Shaping a nanobody against a DUF1799 protein from Delftia

A helical tyrosine, flanked by tryptophans and leucines, marked the site examined here on a DUF1799 domain-containing protein from Delftia. The binder was a nanobody of 121 residues. All structures and effects described were obtained by computation, not measured at the bench.

Target sequence: MQRITAEDYELWPEHALAWNVYLGCGTQWVKTRGFGGPPVWEGLNYAGVEVVMRKYQVPAELESEVFAQLQVLEVETVNLLNR

Starting nanobody: QVQLQESGGGLVQAGGSLRLSCTYSGQIFNLLGMGWFRQAPGKERETVATIIFPADIPQYADAVKGRFTISRDNAKDTVYLEMNSLKPEDTAVYYCASIRLTRSGKLKYNWGQGTQVTVSS

Predicted structure:
């Protein structure tokens, strides 16, 4: 049985906040769609993301790091969606 | 450390239906989605369907489009695969999997133990 490393399950405070913001942004995904083709997912509507960050009271000193971590989640999700 | 428990497999006649369930628990941090995969004897494991969180956006392999439906009950931490119009070619061990973003920025798949689906002609 392979041991899963601690890094795979480590929880960081700024990542927890970013994850919560990410969960709150489910309606903010943007796609472009032509007739007859599959949609192309582009990412999150950042105006909506800003609202969620404000409503979830993300501390001002953490805003940049939380947003950066949110964008990592965004990029990987876009890659999954556009496969 | 996402724990997965599959159920719902079995023996069914061609044209029949089955519903697979996968309950997930434990650390769901960075859990981007869940999926169903299958492996027939002598074949490689293949994607059947995935559902991408939090918007619950489904994706399907061509072979199952229109016949299978993936869904999530977030209140029960459960993902379902509704399989209709089953064919003998759908016979396989079906695995639930979790898709997580690791600290290093890479995707990691954790697998369930699998549940046998057998479709008789």
């Amino acid at each position: 049985m392979q041991r899963i490393t601690a890094e795979d399950y480590e929880l960081w405070p700024e990542h927890a906040l970013a994850w919560n913001v990410y969960l709150g942004c489910g309606t903010q995904w943007v796609k472009t769609r032509g007739f007859g083709g599959p949609p192309v997912w582009e990412g999150l509507n950042y105006a909506g993301v800003e609202v969620v960050m404000r409503k979830y009271q993300v501390p001002a000193e953490l805003e940049s790091e939380v947003f950066a971590q949110l964008q990592v989640l965004e990029v990987e999700t876009v890659n999954l969606l556009n496969r | 450390q996402v724990q997965l428990q599959e159920s719902g497999g079995g023996l069914v006649q061609a044209g029949g239906s089955l519903r697979l369930s996968c309950t997930y628990s434990g650390q769901i941090f960075n859990l981007l989605g869940m999926g169903w995969f299958r492996q027939a004897p002598g074949k490689e494991r293949e994607t059947v369907a995935t559902i991408i969180f939090p918007a619950d956006i489904p994706q399907y392999a061509d072979a199952v489009k229109g016949r299978f439906t993936i869904s999530r009950d977030n209140a029960k931490d459960t993902v379902y695969l509704e399989m209709n119009s089953l064919k003998p070619e759908d016979t396989a061990v079906y695995y639930c999997a979790s898709i997580r973003l690791t600290r290093s920025g890479k995707l990691k798949y954790n697998w369930g133990q699998g549940t046998q689906v057998t479709v008789s002609s």

Residues were numbered sequentially along each chain, without an antibody numbering scheme. At the start, the nanobody's CDR1 loop lay against target Trp19 and Tyr22, CDR2 reached target Leu80 and Leu81, and CDR3 touched the helix carrying those leucines and formed salt bridges with target Asp8 and Glu10. Every substitution was made in the nanobody, and each variant was compared with the best design so far, called the working design.

Incorporating Ile52 to Arg in CDR2 and Leu107 to Tyr in CDR3 was predicted to reduce affinity sharply. Both original residues had rested on target Leu80, and Ile52 also on Leu81. The variant could not be placed reliably. A charge or a bulky polar ring may have suited these leucines poorly, though the two effects were not separated.

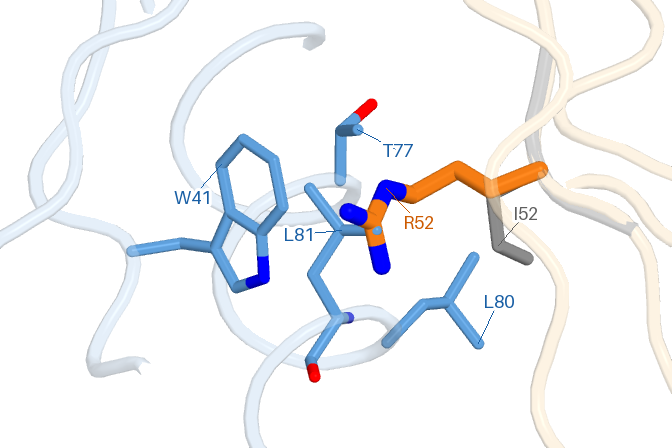
Ile52 to Arg, overlaid on the earlier pose near target Trp41, Leu80 and Leu81, with the old side chain gray, the new one orange and target residues blue. The close-ups each come from a single predicted structure, whose polar contacts are dashed; the text follows the consensus of the predictions, so the two can differ.

With Gln59 to Met in CDR2 and Lys108 to Met in CDR3, the predicted interaction suffered greatly. Gln59 had hydrogen-bonded to the backbone of target Leu80 and Leu81, while Lys108 had paired with target Asp8. Methionine offers neither an amide nor a charge, so either loss could explain why no dependable pose emerged.

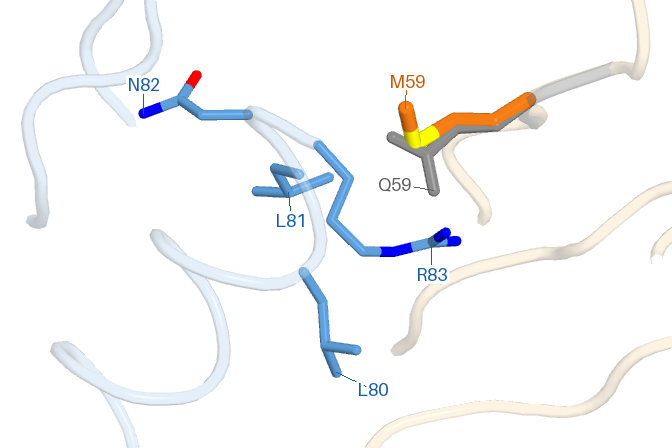
Gln59 to Met, overlaid on the earlier pose beside target Leu80, Leu81, Asn82 and Arg83.

The modeling suggested that Leu32 to Ile in CDR1 and Leu101 to Phe in CDR3 loosened binding. Leu32 had touched target Tyr22 and Leu80, and Leu101 had lain across target Val72, Leu73 and Glu76. Both substitutions kept the hydrophobic character but changed the shape, which perhaps spoiled the fit. The pose was uncertain, and the starting nanobody remained the working design.

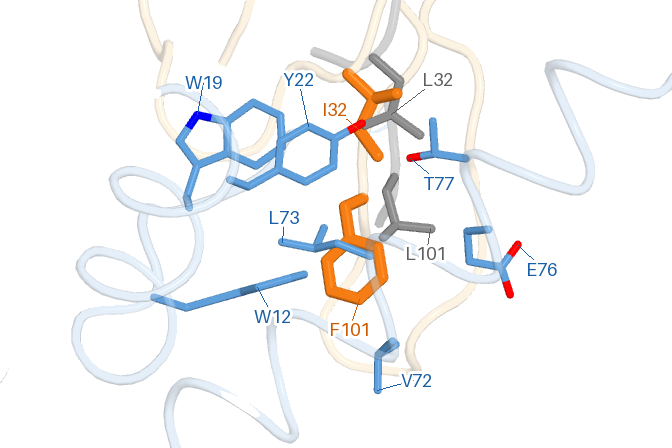
Leu32 to Ile and Leu101 to Phe, with target Trp19, Tyr22, Val72 and Leu73.

Introducing Ile52 to Val and, in CDR3, Gly105 to Asn was expected to boost affinity. The smaller valine still met target Leu80 and Leu81. Where glycine had only grazed target Glu76, asparagine hydrogen-bonded to target Gln69 and leaned on Val72. The nanobody shifted, parting its Leu101 from target Glu76 and its Leu107 from target Leu80. The new hydrogen bond was a plausible source of the gain, although valine may have contributed. Both substitutions entered the working design.

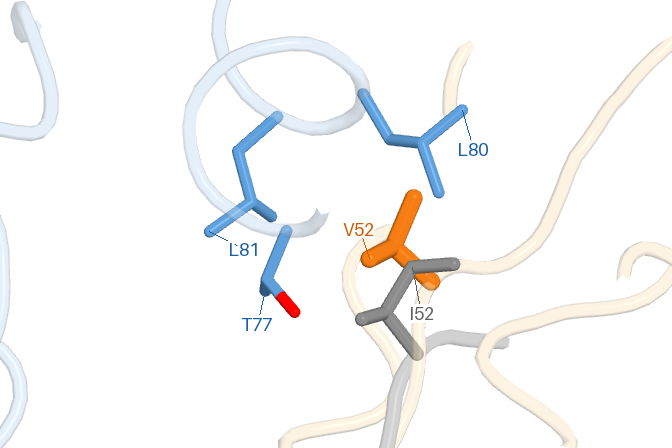
Ile52 to Val beside target Thr77, Leu80 and Leu81.

The computed interaction suffered badly when Leu101 to Phe was tried alone. Leucine had nestled against target Val72 and Leu73, whereas phenylalanine left the pose unresolved. As both variants with this ring lost ground, the helix surface probably accommodated a compact aliphatic group better than a broad aromatic one.

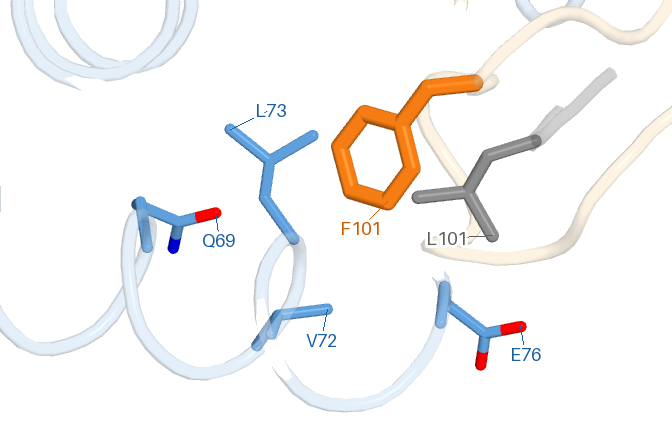
Leu101 to Phe with target Gln69, Val72, Leu73 and Glu76.

The model indicated that Val52 to Pro, together with Ile99 to Ser in CDR3, loosened binding considerably. Val52 had contacted target Leu80 and Leu81, and Ile99 had helped cover Leu80. No trustworthy complex was found. Proline may have distorted the backbone, or serine may have been too small and polar to cover a leucine.

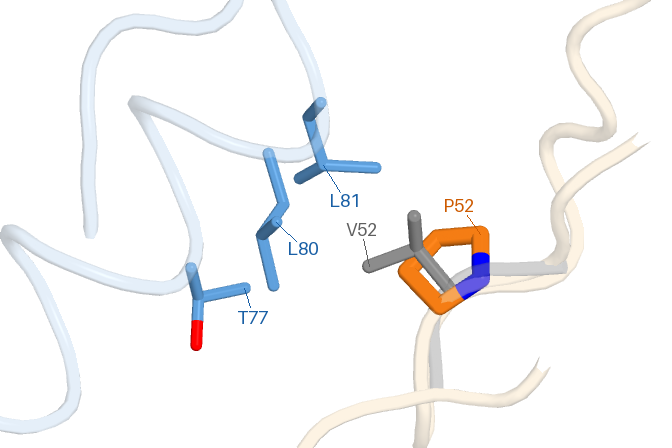
Val52 to Pro, overlaid on the earlier pose near target Thr77, Leu80 and Leu81.

Combining Gln59 to Asp with Leu107 to Phe was predicted to cut affinity steeply. In the working design, Gln59 bonded to the backbone of target Leu81 and Leu107 lay on target Glu76. Aspartate is shorter than glutamine and normally cannot donate a hydrogen bond, while phenylalanine needs more room than leucine. Either might account for the lack of a credible pose.

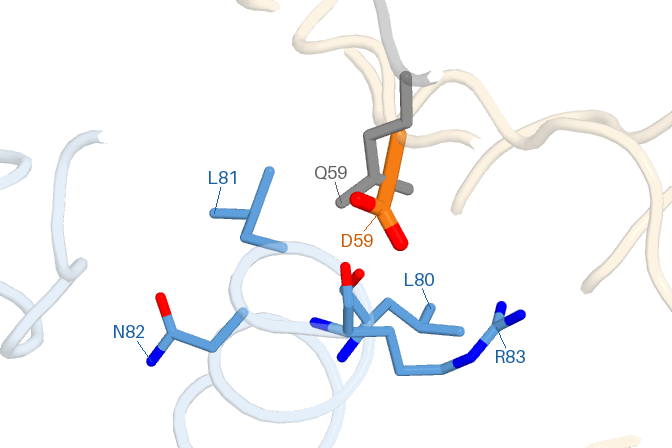
Gln59 to Asp with target Leu80, Leu81, Asn82 and Arg83.

The modeled interaction deteriorated greatly with Arg103 to Ser and Asn105 to Ile, both in CDR3. Arg103 only brushed target His15 in this working design, but Asn105 engaged target Gln69 and Val72. Isoleucine could not reproduce the hydrogen bond to Gln69. With two changes and no reliable pose, however, the cause stayed open.

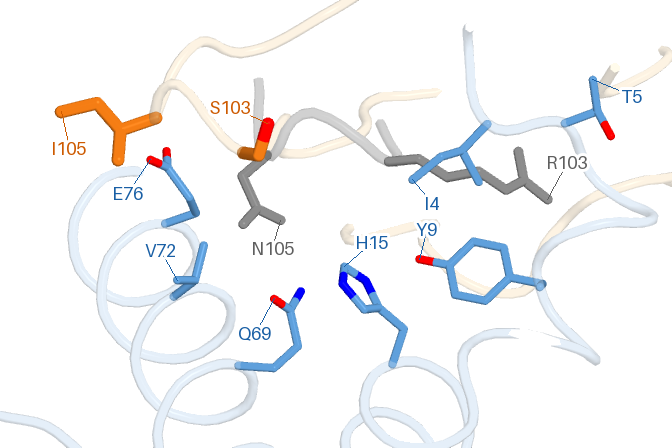
Arg103 to Ser and Asn105 to Ile, overlaid on the earlier pose near target Tyr9, His15, Gln69 and Val72.

The modeled complex suggested that Asn105 to Ala, on its own, loosened binding substantially. Alanine lost the hydrogen bond to target Gln69 and merely skimmed Val72 and Glu76. Nanobody Leu101 and Leu107 regained their earlier contacts with target Glu76 and Leu80, respectively, without making up the deficit. This isolated the value of Asn105, whose amide probably helped position the loop.

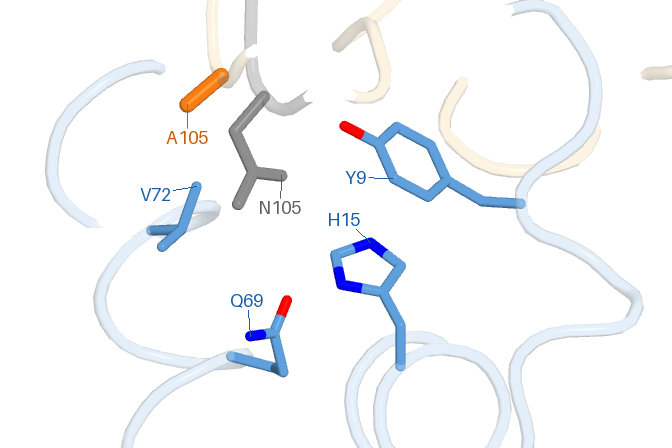
Asn105 to Ala with target Tyr9, His15, Gln69 and Val72.

Incorporating Pro58 to Leu in CDR2 was predicted to raise affinity. Neither residue made lasting contact with the target. Elsewhere, nanobody Ile28 picked up target Met1, and nanobody Val52 let go of target Leu80. These contacts did not explain the gain, although removing proline's backbone constraint may have let the loop settle differently. Leu58 was carried forward.

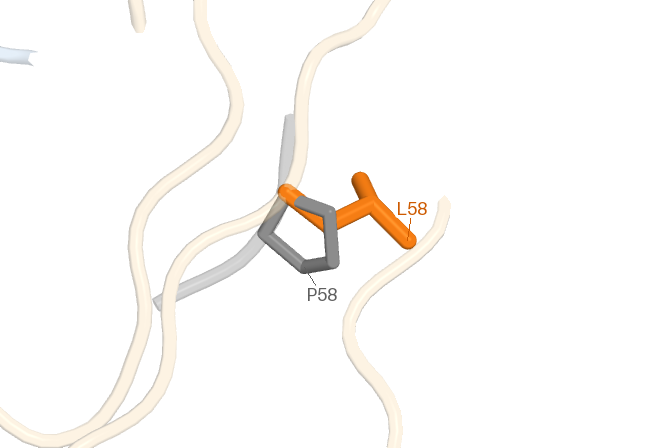
Pro58 to Leu, with no target residue near enough to be drawn.

The predicted interaction suffered heavily from Arg103 to Ser alone. In the updated working design, arginine formed a salt bridge with target Asp8 and lay against Trp12, a natural arrangement for a long side chain with a flat, positive tip. Serine had neither the reach nor the charge, and nothing in this variant appeared to compensate. Its placement was uncertain.

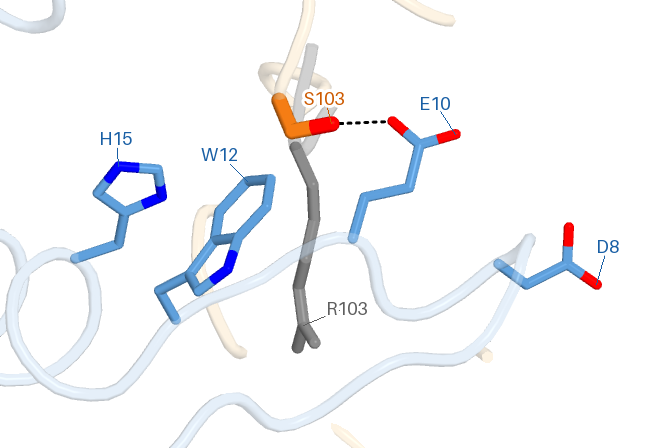
Arg103 to Ser with target Asp8, Glu10, Trp12 and His15.

Modeling suggested that Ala55 to Arg in CDR2, with Arg103 to Ile, weakened binding severely. Ala55 had just reached target Gly26, where arginine may have been too large. Isoleucine at 103 could not maintain the salt bridge to target Asp8. No convincing pose was available to distinguish these explanations.

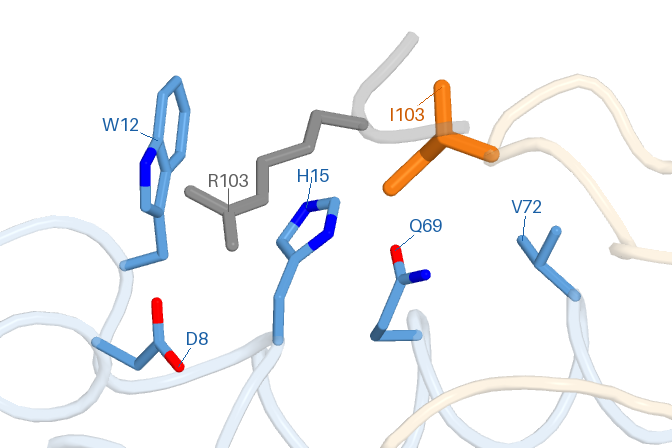
Arg103 to Ile, overlaid on the earlier pose near target Asp8, Trp12 and His15.

Introducing Ile28 to Leu in CDR1 and Lys108 to Tyr was expected to reduce affinity. Ile28 had rested on target Met1 and Gln2, whereas leucine only grazed target Trp19. Tyr108 reached target Ile4, although the lysine had by then had no consistent partner. New contacts also formed with target Asp8, Tyr9 and Leu11, but nanobody Gln27 lost its hydrogen bond to Asp8. The added packing apparently did not repay the disturbance of CDR1.

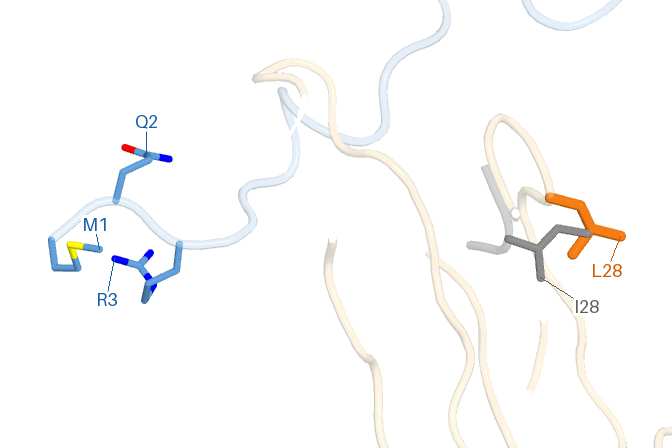
Ile28 to Leu beside target Met1, Gln2 and Arg3.

The computed interaction was essentially unaffected by Ala55 to Gly combined with Arg103 to Ser. Glycine, like alanine, lightly touched target Gly26, and serine exchanged target Asp8 and Trp12 for Tyr9. Nanobody Pro54 gained contact with target Gly26 and a backbone hydrogen bond to Trp29, while CDR1 gained target Leu11 but lost Met1, Gln2 and Tyr22. Since Ser103 alone had been so costly, Gly55 seemed to compensate, perhaps by freeing CDR2. The working design was unchanged.

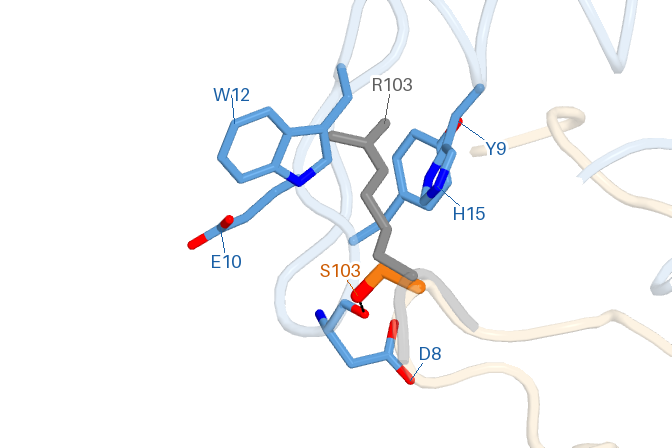
Arg103 to Ser with target Asp8, Tyr9, Glu10 and Trp12.

The modeled complex suggested that Pro54 to Ala and Ala55 to Gly tightened binding. Proline had contacted target Tyr22 and Leu23. Alanine kept Tyr22 and formed a backbone hydrogen bond to target Trp29, against which nanobody Ile57 now also packed. Gly55 stayed just within reach of target Gly26. Nanobody Phe53 lost its backbone bond to Tyr22, and Ile28 left target Met1. The Trp29 bond had appeared in both Gly55 variants, hinting that a flexible turn helped, but the gain belonged to the pair. Both were retained.

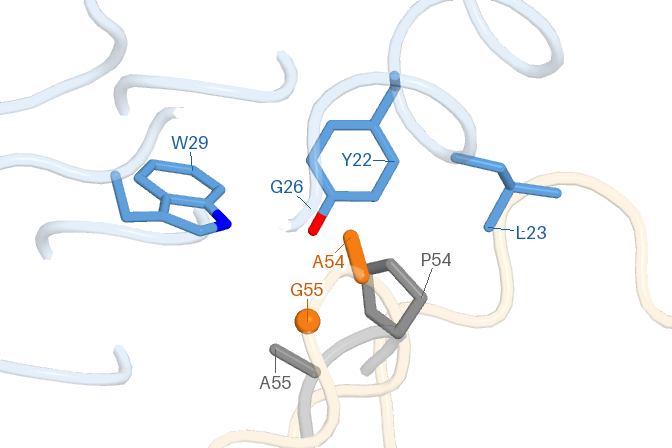
Pro54 to Ala and Ala55 to Gly with target Tyr22, Leu23, Gly26 and Trp29.

Incorporating Ile28 to Asn and Asn105 to Phe was predicted to lower affinity sharply. Asn28 did not sustain isoleucine's contacts with target Gln2 and Arg3, and Phe105 kept target Val72 but could not hydrogen-bond to Gln69. The pose moved. Although nanobody Phe29 exchanged target Ile4 for Leu11, Gln27 lost its bond to target Asp8 and framework Asp77 lost its salt bridge to target Arg3. Both substitutions probably removed useful anchors, in unknown proportions.

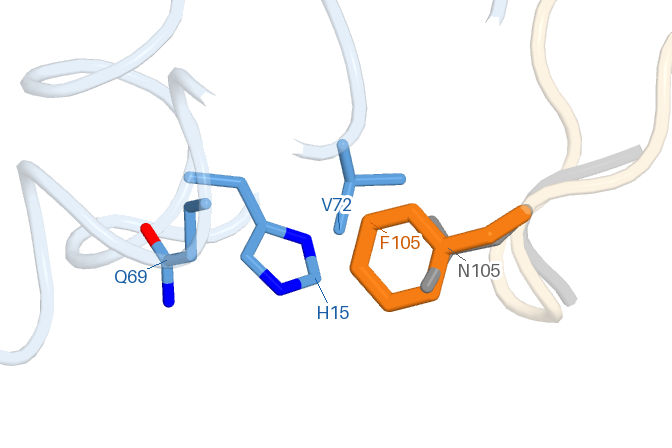
Asn105 to Phe with target His15, Gln69 and Val72.

The best design overall therefore carried Ile52 to Val, Pro54 to Ala, Ala55 to Gly, Pro58 to Leu and Gly105 to Asn. Its interface was modeled with confidence, and its predicted binding was far better than that of the start.

Final nanobody: QVQLQESGGGLVQAGGSLRLSCTYSGQIFNLLGMGWFRQAPGKERETVATIVFAGDILQYADAVKGRFTISRDNAKDTVYLEMNSLKPEDTAVYYCASIRLTRSNKLKYNWGQGTQVTVSS

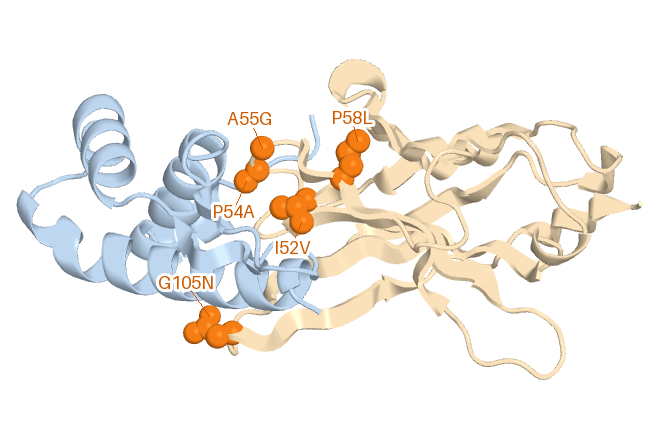
The final complex, with the target pale blue, the nanobody pale orange and the side chains that differ from the start as orange spheres.

Against this target, the predictions favored aliphatic nanobody residues along the helix bearing Leu80: Leu101 on target Val72 and Leu73, Ile99 and Leu107 on Leu80, and Val52 on Leu81. Nanobody Phe29 and Leu32 covered target Trp19 and its neighbors, Ile28 met the target's N terminus, and Ile57 lay on target Trp29 and Trp41. A small, flexible Ala54 and Gly55 turn was favored beside target Tyr22 and Trp29, as was leucine over proline at 58, away from the interface.

The favored polar partners were nanobody Asn105 for target Gln69, Gln59 for the backbone of target Leu81, Arg103 and Gln27 for target Asp8, and Asp77 for target Arg3. The clearest changes to avoid were phenylalanine at 101, loss of the amide at 105, and removal of Arg103 without a compensating change. Charge or proline at 52, aromatics at 107 and replacements at 28 or 59 were also disfavored, though only as members of pairs.